Side-chain swaps in a minibinder for bacterial ribonuclease H

The target is bacterial ribonuclease H: MDQSTGEPSPTRPTTQVKLYTDGACSGNPGPGGWGCILKHPASGAEKEFSGGARETTNNQMELQAVISGLEALQRPARVEVVTDSVYVAKGSAEWLPNWKRNNWRRREGKSWKPVKNLELWQRLDELLARHDVTFTVVKGHSGHPENERCDELAVAAIEQFR

The starting design is a 63-residue minibinder: QISREEAAALRRARRILARYRARGEAKYAYYVAELLRRYREAPPGERLEILKFVEEIATIFPA

This is the structural model for those sequences.
């Protein structure tokens, strides 16, 4: 990605979208749910999505919420992902580049181990390459109505997957 | 008089509105109709951008 040319990139998306996400899990591992809201800020239009899994973890549901929201976009977009998951945001910004360089392995003590949640991270990596994504980390239950709604969606979805 | 680009974008926007109405998507039809109202009253320099917002709704929330 060469940003030094000064010319507009014809591949840079112009559609601006906010994607709010949350994940929840009723065990470790156990039934879990995820919720997300896609919002078109220019018009205020939005849509809610949710799902879950019978045997999962909180971090997997946090990843799945972002993946499912980005998969709903049919064309590249400029996406602000608003999440309370430091794991997803830090993984995307700080860990993912190193994992790709190291053939999807991470150092653990003296040995190399496969990256945890490998398939989910590989899918997210593909989506991050398709869209122009930034992450905004919010504190849970701190007056963020869309993320609070995503939590409600995630929790409700758990009951469908028990 | 409007450019060929604007005329084509307007036709696409009207088609999007018709699709949402035909599928009973009242919420998205409302948002699109509101954008078309803004379009009709907008300065010429803003009109294409408003029509682009209509297409963005259809991209994000397929009819």
């Amino acid at each position: 990605m060469d940003q030094s040319t000064g010319e507009p990139s014809p591949t840079r998306p112009t559609t601006q979208v906010k994607l709010y996400t949350d994940g929840a899990c009723s065990g470790n591992p156990g039934p879990g749910g995820w919720g997300c809201i896609l919002k078109h800020p220019a018009s205020g239009a939005e849509k809610e999505f949710s799902g879950g899994a019978r045997e999962t973890t909180n971090n997997q549901m946090e990843l799945q919420a972002v993946i499912s929201g980005l998969e709903a976009l049919q064309r590249p977009a400029r996406v602000e992902v608003v999440t309370d998951s430091v794991y997803v945001a830090k993984g995307s910004a700080e860990w993912l580049p190193n994992w790709k360089r190291n053939n999807w392995r991470r150092r653990e003590g003296k040995s190399w181990k496969p990256v945890k949640n490998l398939e989910l991270w590989q899918r997210l990596d593909e989506l991050l390459a398709r869209h122009d994504v930034t992450f905004t980390v919010v504190k849970g239950h701190s007056g963020h109505p869309e993320n609070e709604r995503c939590d409600e969606l995630a929790v409700a979805a758990i009951e469908q997957f028990r | 008089q409007i450019s060929r680009e604007e005329a084509a974008a307007l036709r696409r926007a009207r088609r999007i509105l018709a699709r949402y109405r035909a599928r009973g998507e009242a919420k998205y039809a409302y948002y699109v109709a509101e954008l078309l109202r803004r379009y009709r009253e907008a300065p010429p320099g803003e009109r294409l951008e408003i029509l682009k917002f209509v297409e963005e709704i259809a991209t994000i929330f397929p009819a």

Every structure and outcome here comes from computer prediction, with nothing measured in the lab.

The first design makes the swaps I57->L/T59->D in the binder's third helix, where I57 rests against the target's S43 and T59 against its R75. Computed binding goes up, and this becomes the best design so far. L57 now meets the target's A45, D59 forms a salt bridge with R75, and the binder's F53 loses touch with the target's H40. Pairing opposite charges is a plausible source of the gain, though the leucine may contribute too.

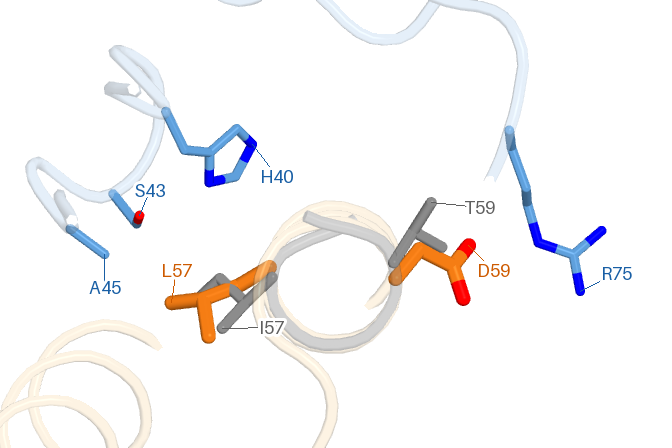
I57->L/T59->D, with old side chains in gray, new ones in orange, and the target's H40, S43, A45 and R75 in blue. Here and below, any dashes link polar atoms that lie close in one sampled model; the text goes by what most predictions agree on, which may be fewer bonds.

Next comes Y31->W/R38->K in the second helix. Y31 lies against the target's G44 and A45 and hydrogen bonds to the G44 backbone, while R38 bonds to the backbone of the target's A42. The result is a far poorer predicted binder, with no reliable placement on the target. Tryptophan may be too bulky here, or lysine may not reproduce arginine's bonding geometry.

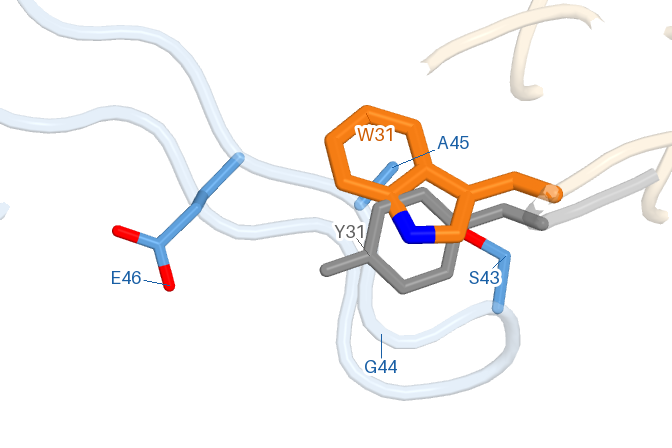
Y31->W beside the target's S43, G44, A45 and E46.

L57->F/I60->L changes two hydrophobic residues in the third helix. L57 touches the target's A45, and I60 sits among its T15, V17, L38 and H40. Computed binding drops sharply, and the binding mode becomes uncertain. Both replacements are still hydrophobic, which suggests that shape matters at one or both positions.

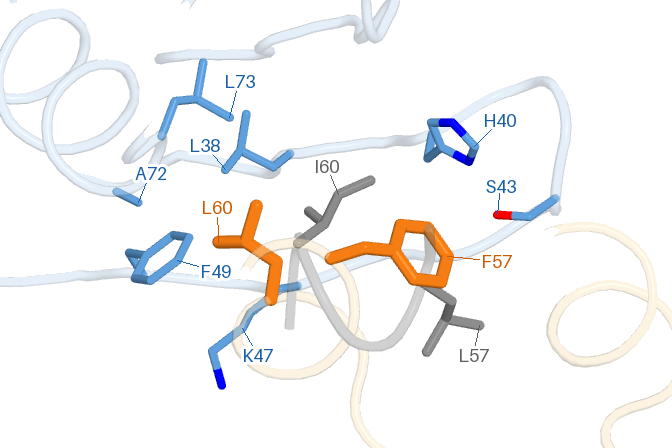
L57->F/I60->L among target residues including L38, H40 and S43.

In the same helix, F53->Q/E56->W replaces a ring that contacts the target's A42 and a glutamate that lies against its T15 and H40, hydrogen bonding to the histidine. This is a much poorer predicted binder, and no trustworthy complex emerges. Glutamine offers less nonpolar surface and tryptophan cannot accept a hydrogen bond as glutamate does, so either could be responsible.

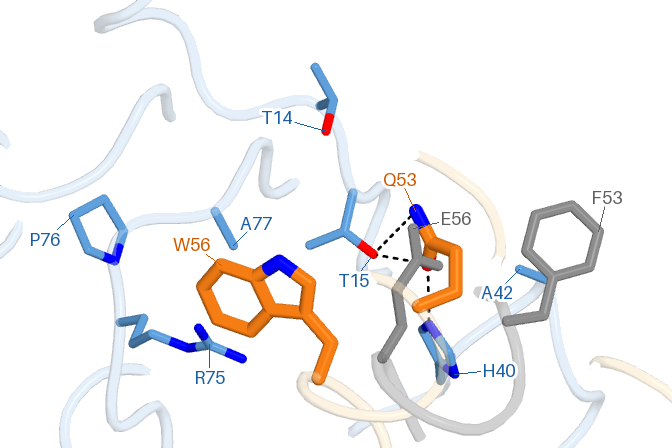
F53->Q/E56->W near target residues including T15, H40 and A42.

Y28->A/Y31->D replaces two tyrosines in the second helix. Both touch the target's A45, with Y28 bonding to the target backbone at E46 and Y31 at G44. Computed binding goes down a long way. A28 makes no lasting contact, and D31 keeps only A45. The binder's K27 also loses its bond to the E46 backbone, and its I60 leaves the target's L38. Losing these backbone bonds together probably loosens the helix's hold.

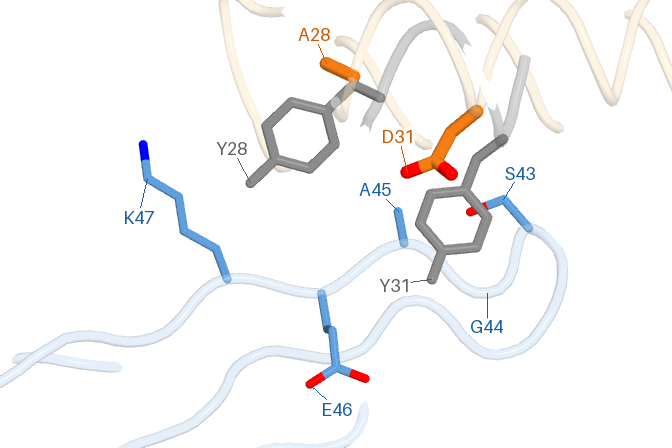
Y28->A/Y31->D along the target's S43 to K47.

E56->A/F61->E alters the glutamate that bonds to the target's H40, along with F61, which reaches from the binder's terminal loop to the target's L38, A45, E46 and K47. Predicted binding falls steeply, leaving no dependable structure to inspect. Alanine cannot make the side-chain hydrogen bond, and a charge at 61 likely suits that partly nonpolar patch poorly.

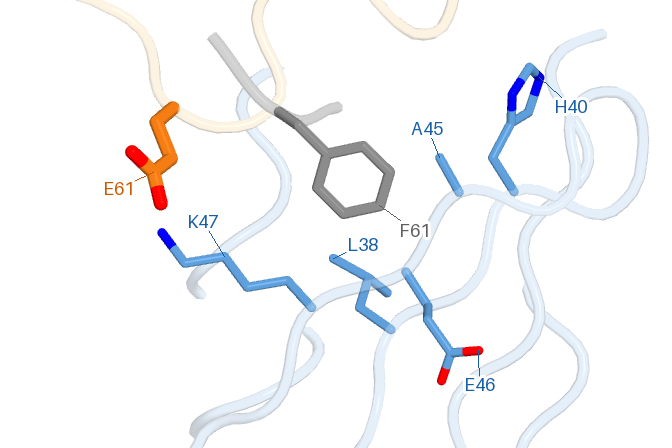
F61->E, laid onto the earlier design's pose, with the target's L38, H40, A45, E46 and K47.

With R38->H/D59->L, the residues replaced are the arginine bonded to the target's A42 backbone and the aspartate paired with its R75. The design is a far poorer predicted binder, and its position on the target is unresolved. Histidine may be too short to reach the backbone, and leucine cannot form a salt bridge.

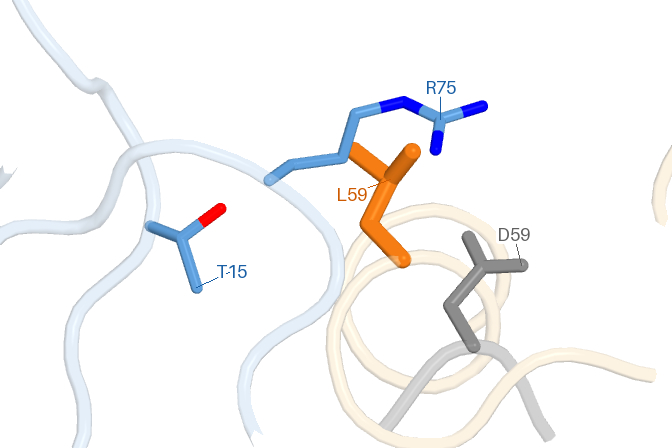
D59->L next to the target's T15 and R75.

Y31->A/E49->Q replaces the tyrosine lying on the target's G44 and A45, plus a third-helix glutamate with no consistent target contact. Computed binding rises, so both swaps join L57 and D59 in the best design so far. A31 only grazes the target's S43 and A45, and Q49 stays out of the interface. The binder's L57 gains contact with S43, while the backbone bonds from its Y31 and K27 disappear. The contacts do not readily explain the gain. A small residue at 31 may let the helices settle more comfortably, but an effect of removing the charge at 49 cannot be excluded.

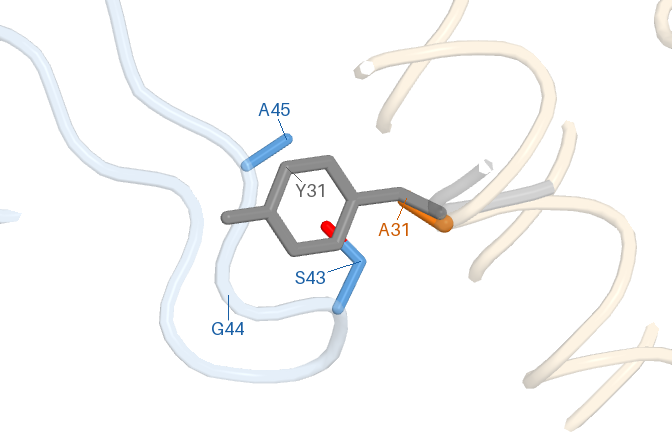
Y31->A beside the target's S43, G44 and A45.

From this new base, L35->A/D59->N changes a second-helix leucine that touches the target's S43 and the aspartate that pairs with its R75. Computed binding goes far down, with no clear docking arrangement. Alanine probably falls short of S43, and asparagine keeps aspartate's size but lacks its charge.

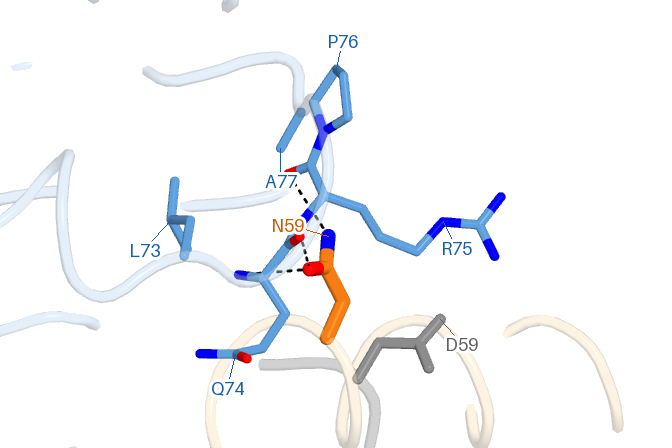
D59->N with the target's L73 to A77, including R75.

E41->K/F53->Y reverses a second-helix charge that has no regular partner on the target and adds a hydroxyl to the ring resting on the target's A42. Computed binding is essentially unchanged, and the swaps are not kept. K41 likewise finds no partner, and Y53 still meets A42, so either ring seems to serve.

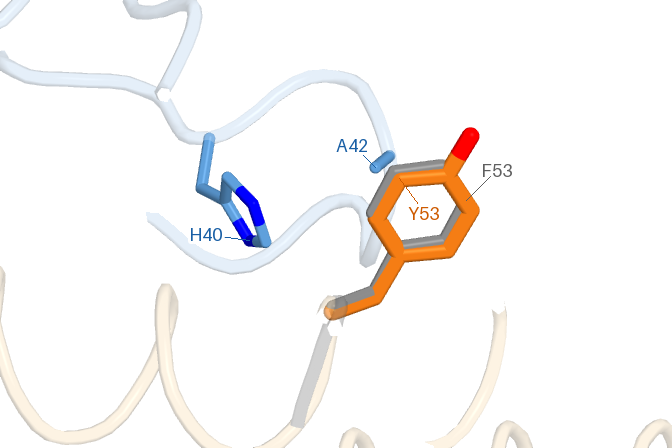
F53->Y near the target's H40 and A42.

F53->Y/L57->P combines that same ring swap with a change to the leucine now touching the target's S43 and A45. This is a much poorer predicted binder that cannot be placed with confidence. Since Y53 is tolerated in the previous design, proline is the likely cause: it lacks the backbone NH that a helix uses for hydrogen bonding.

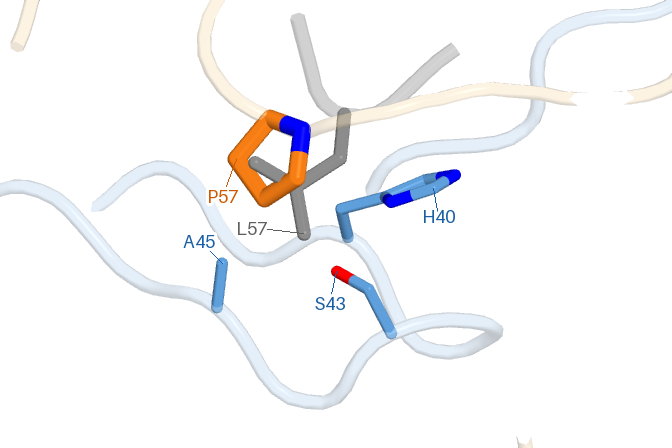
L57->P facing the target's H40, S43 and A45.

In L35->A/P62->N, the old leucine contacts the target's S43, and the old proline, in the terminal loop, just brushes its Q74. Computed binding drops heavily, and the modelled complex is unreliable. Both designs containing A35 fare badly, which points to a role for the leucine, although neither tests it alone.

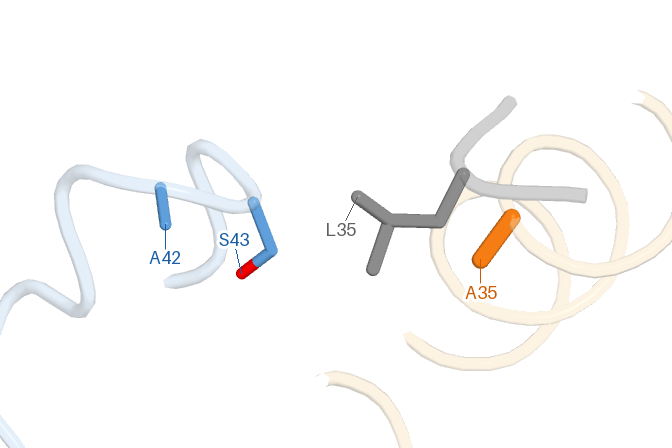
L35->A beside the target's A42 and S43.

A31->Y/L57->I restores two starting residues. Beforehand, A31 skims the target's S43 and A45, and L57 sits against both. Computed binding goes down. Y31 regains its contacts with the target's G44 and A45, including the backbone bond, and I57 touches the target's H40, S43 and A45. The binder's K27 and F53 recover their links to the target's E46 and H40, but its R38 loses the bond to the target's A42. That loss may matter, and added contacts evidently do not guarantee a better predicted binder.

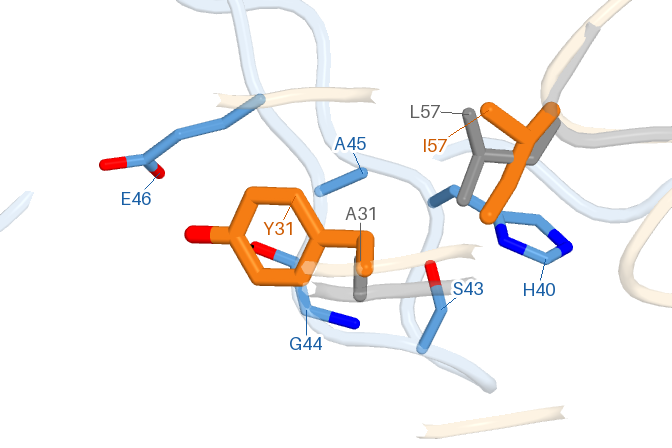
A31->Y/L57->I with the target's H40 and S43 to E46.

R38->W/P62->Q replaces the arginine bonded to the target's A42 backbone and the proline at the edge of its Q74. The outcome is a far poorer predicted binder. W38 has no stable contact, while Q62 lies against Q74. The binder's E56 trades the target's T15 for Q16, and its L57 trades S43 for H40. This looks like a shifted interface, perhaps because the arginine no longer anchors it.

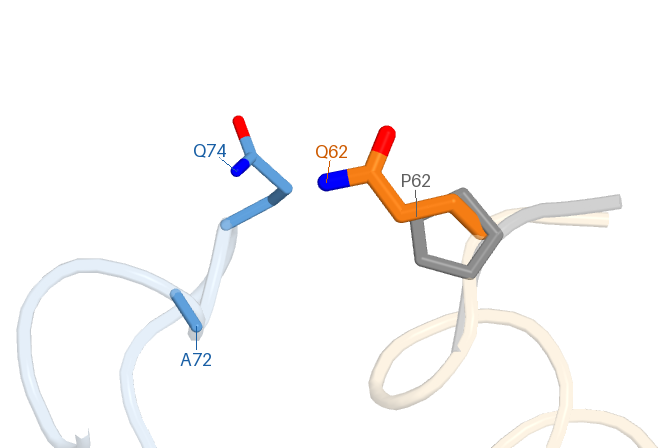
P62->Q, with the old binder laid onto the new pose, near the target's A72 and Q74.

E56->D/L57->F shortens the acid touching the target's T15 and H40 and enlarges the residue on its S43 and A45. Computed binding falls sharply, without a credible bound structure. Aspartate may not reach H40, and phenylalanine, present in an earlier large loss as well, may crowd its neighbors.

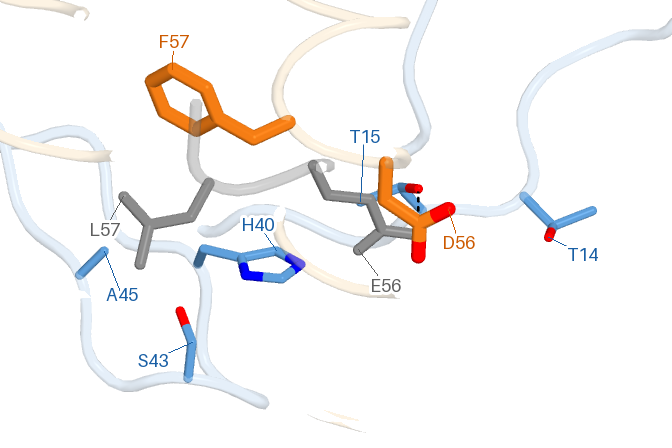
E56->D/L57->F against the target's T14, T15, H40, S43 and A45.

E56->I/L57->A revisits those positions, making the partner of the target's H40 nonpolar and shrinking the side chain over its S43 and A45. This too is a much poorer predicted binder, with no settled orientation. A missing hydrogen bond and a gap in the packing are both plausible reasons.

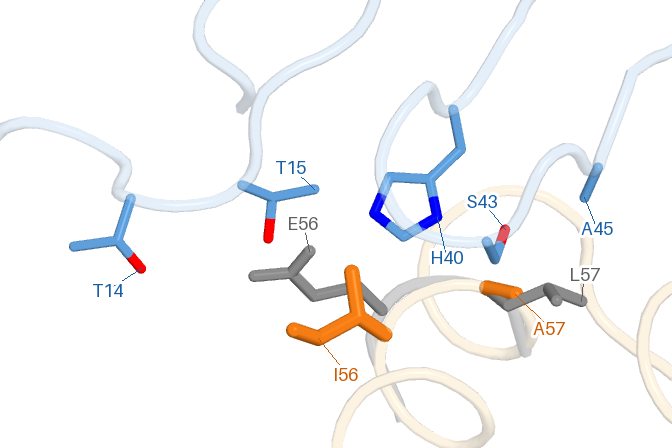
E56->I/L57->A with the target's T14, T15, H40, S43 and A45.

E56->M/F61->R replaces the glutamate at the target's T15 and H40 and the ring spanning its L38 and A45 to K47. Computed binding goes down greatly, and the prediction offers no firm placement. Methionine has similar reach to glutamate but no carboxylate, while arginine would bring a positive charge near the target's L38 and K47, so both may cost something.

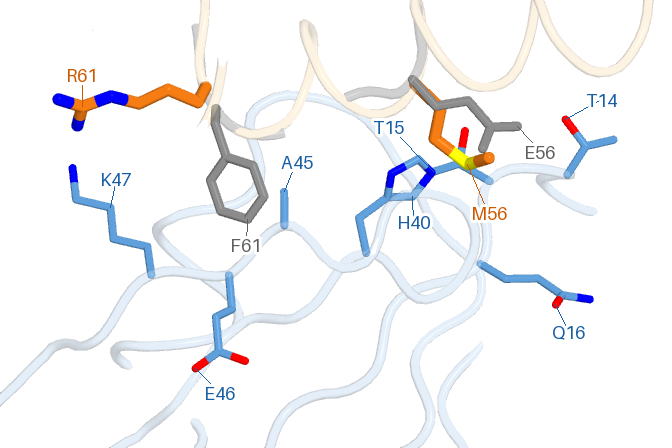
E56->M/F61->R, laid onto the earlier design's pose, with target residues including T15, H40, A45 and K47.

The best design overall carries Y31->A/E49->Q/I57->L/T59->D and is a far better predicted binder than the start, with a confidently modelled interface: QISREEAAALRRARRILARYRARGEAKYAYAVAELLRRYREAPPGERLQILKFVEELADIFPA

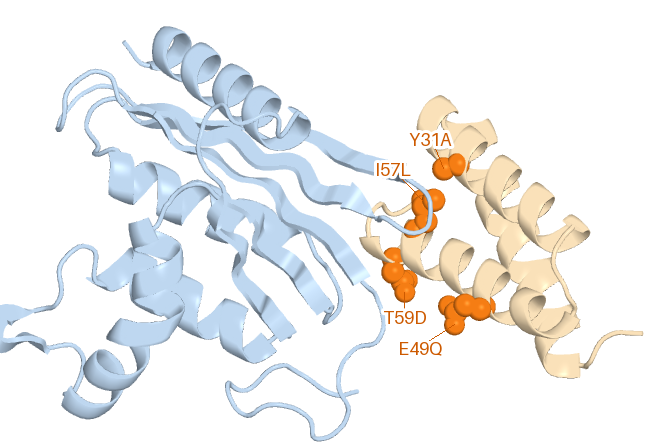
The final complex, with the target in pale blue, the binder in pale orange, and side chains that differ from the start as orange spheres.

For this target, the predictions favor a hydrophobic center of specific shape: the binder's I60 on the target's T15, V17, L38 and H40, F61 across its L38 and A45 to K47, and L57 on its S43 and A45. Alongside these, they favor leucine at binder position 35 against S43, and phenylalanine or tyrosine at 53 against A42. The preferred polar anchors are E56 to the target's H40, D59 to its R75, and Y28 and R38 to its backbone at E46 and A42. Binder position 31 can be as small as alanine, and 41 and 49 appear tolerant of a change in charge.

The predictions disfavor proline, phenylalanine or alanine at binder position 57, a charge at 61, trimming 28 or 35 to alanine, and replacing R38, E56 or D59. Because the swaps come in pairs, each of these preferences is an inference about a residue that changes alongside another.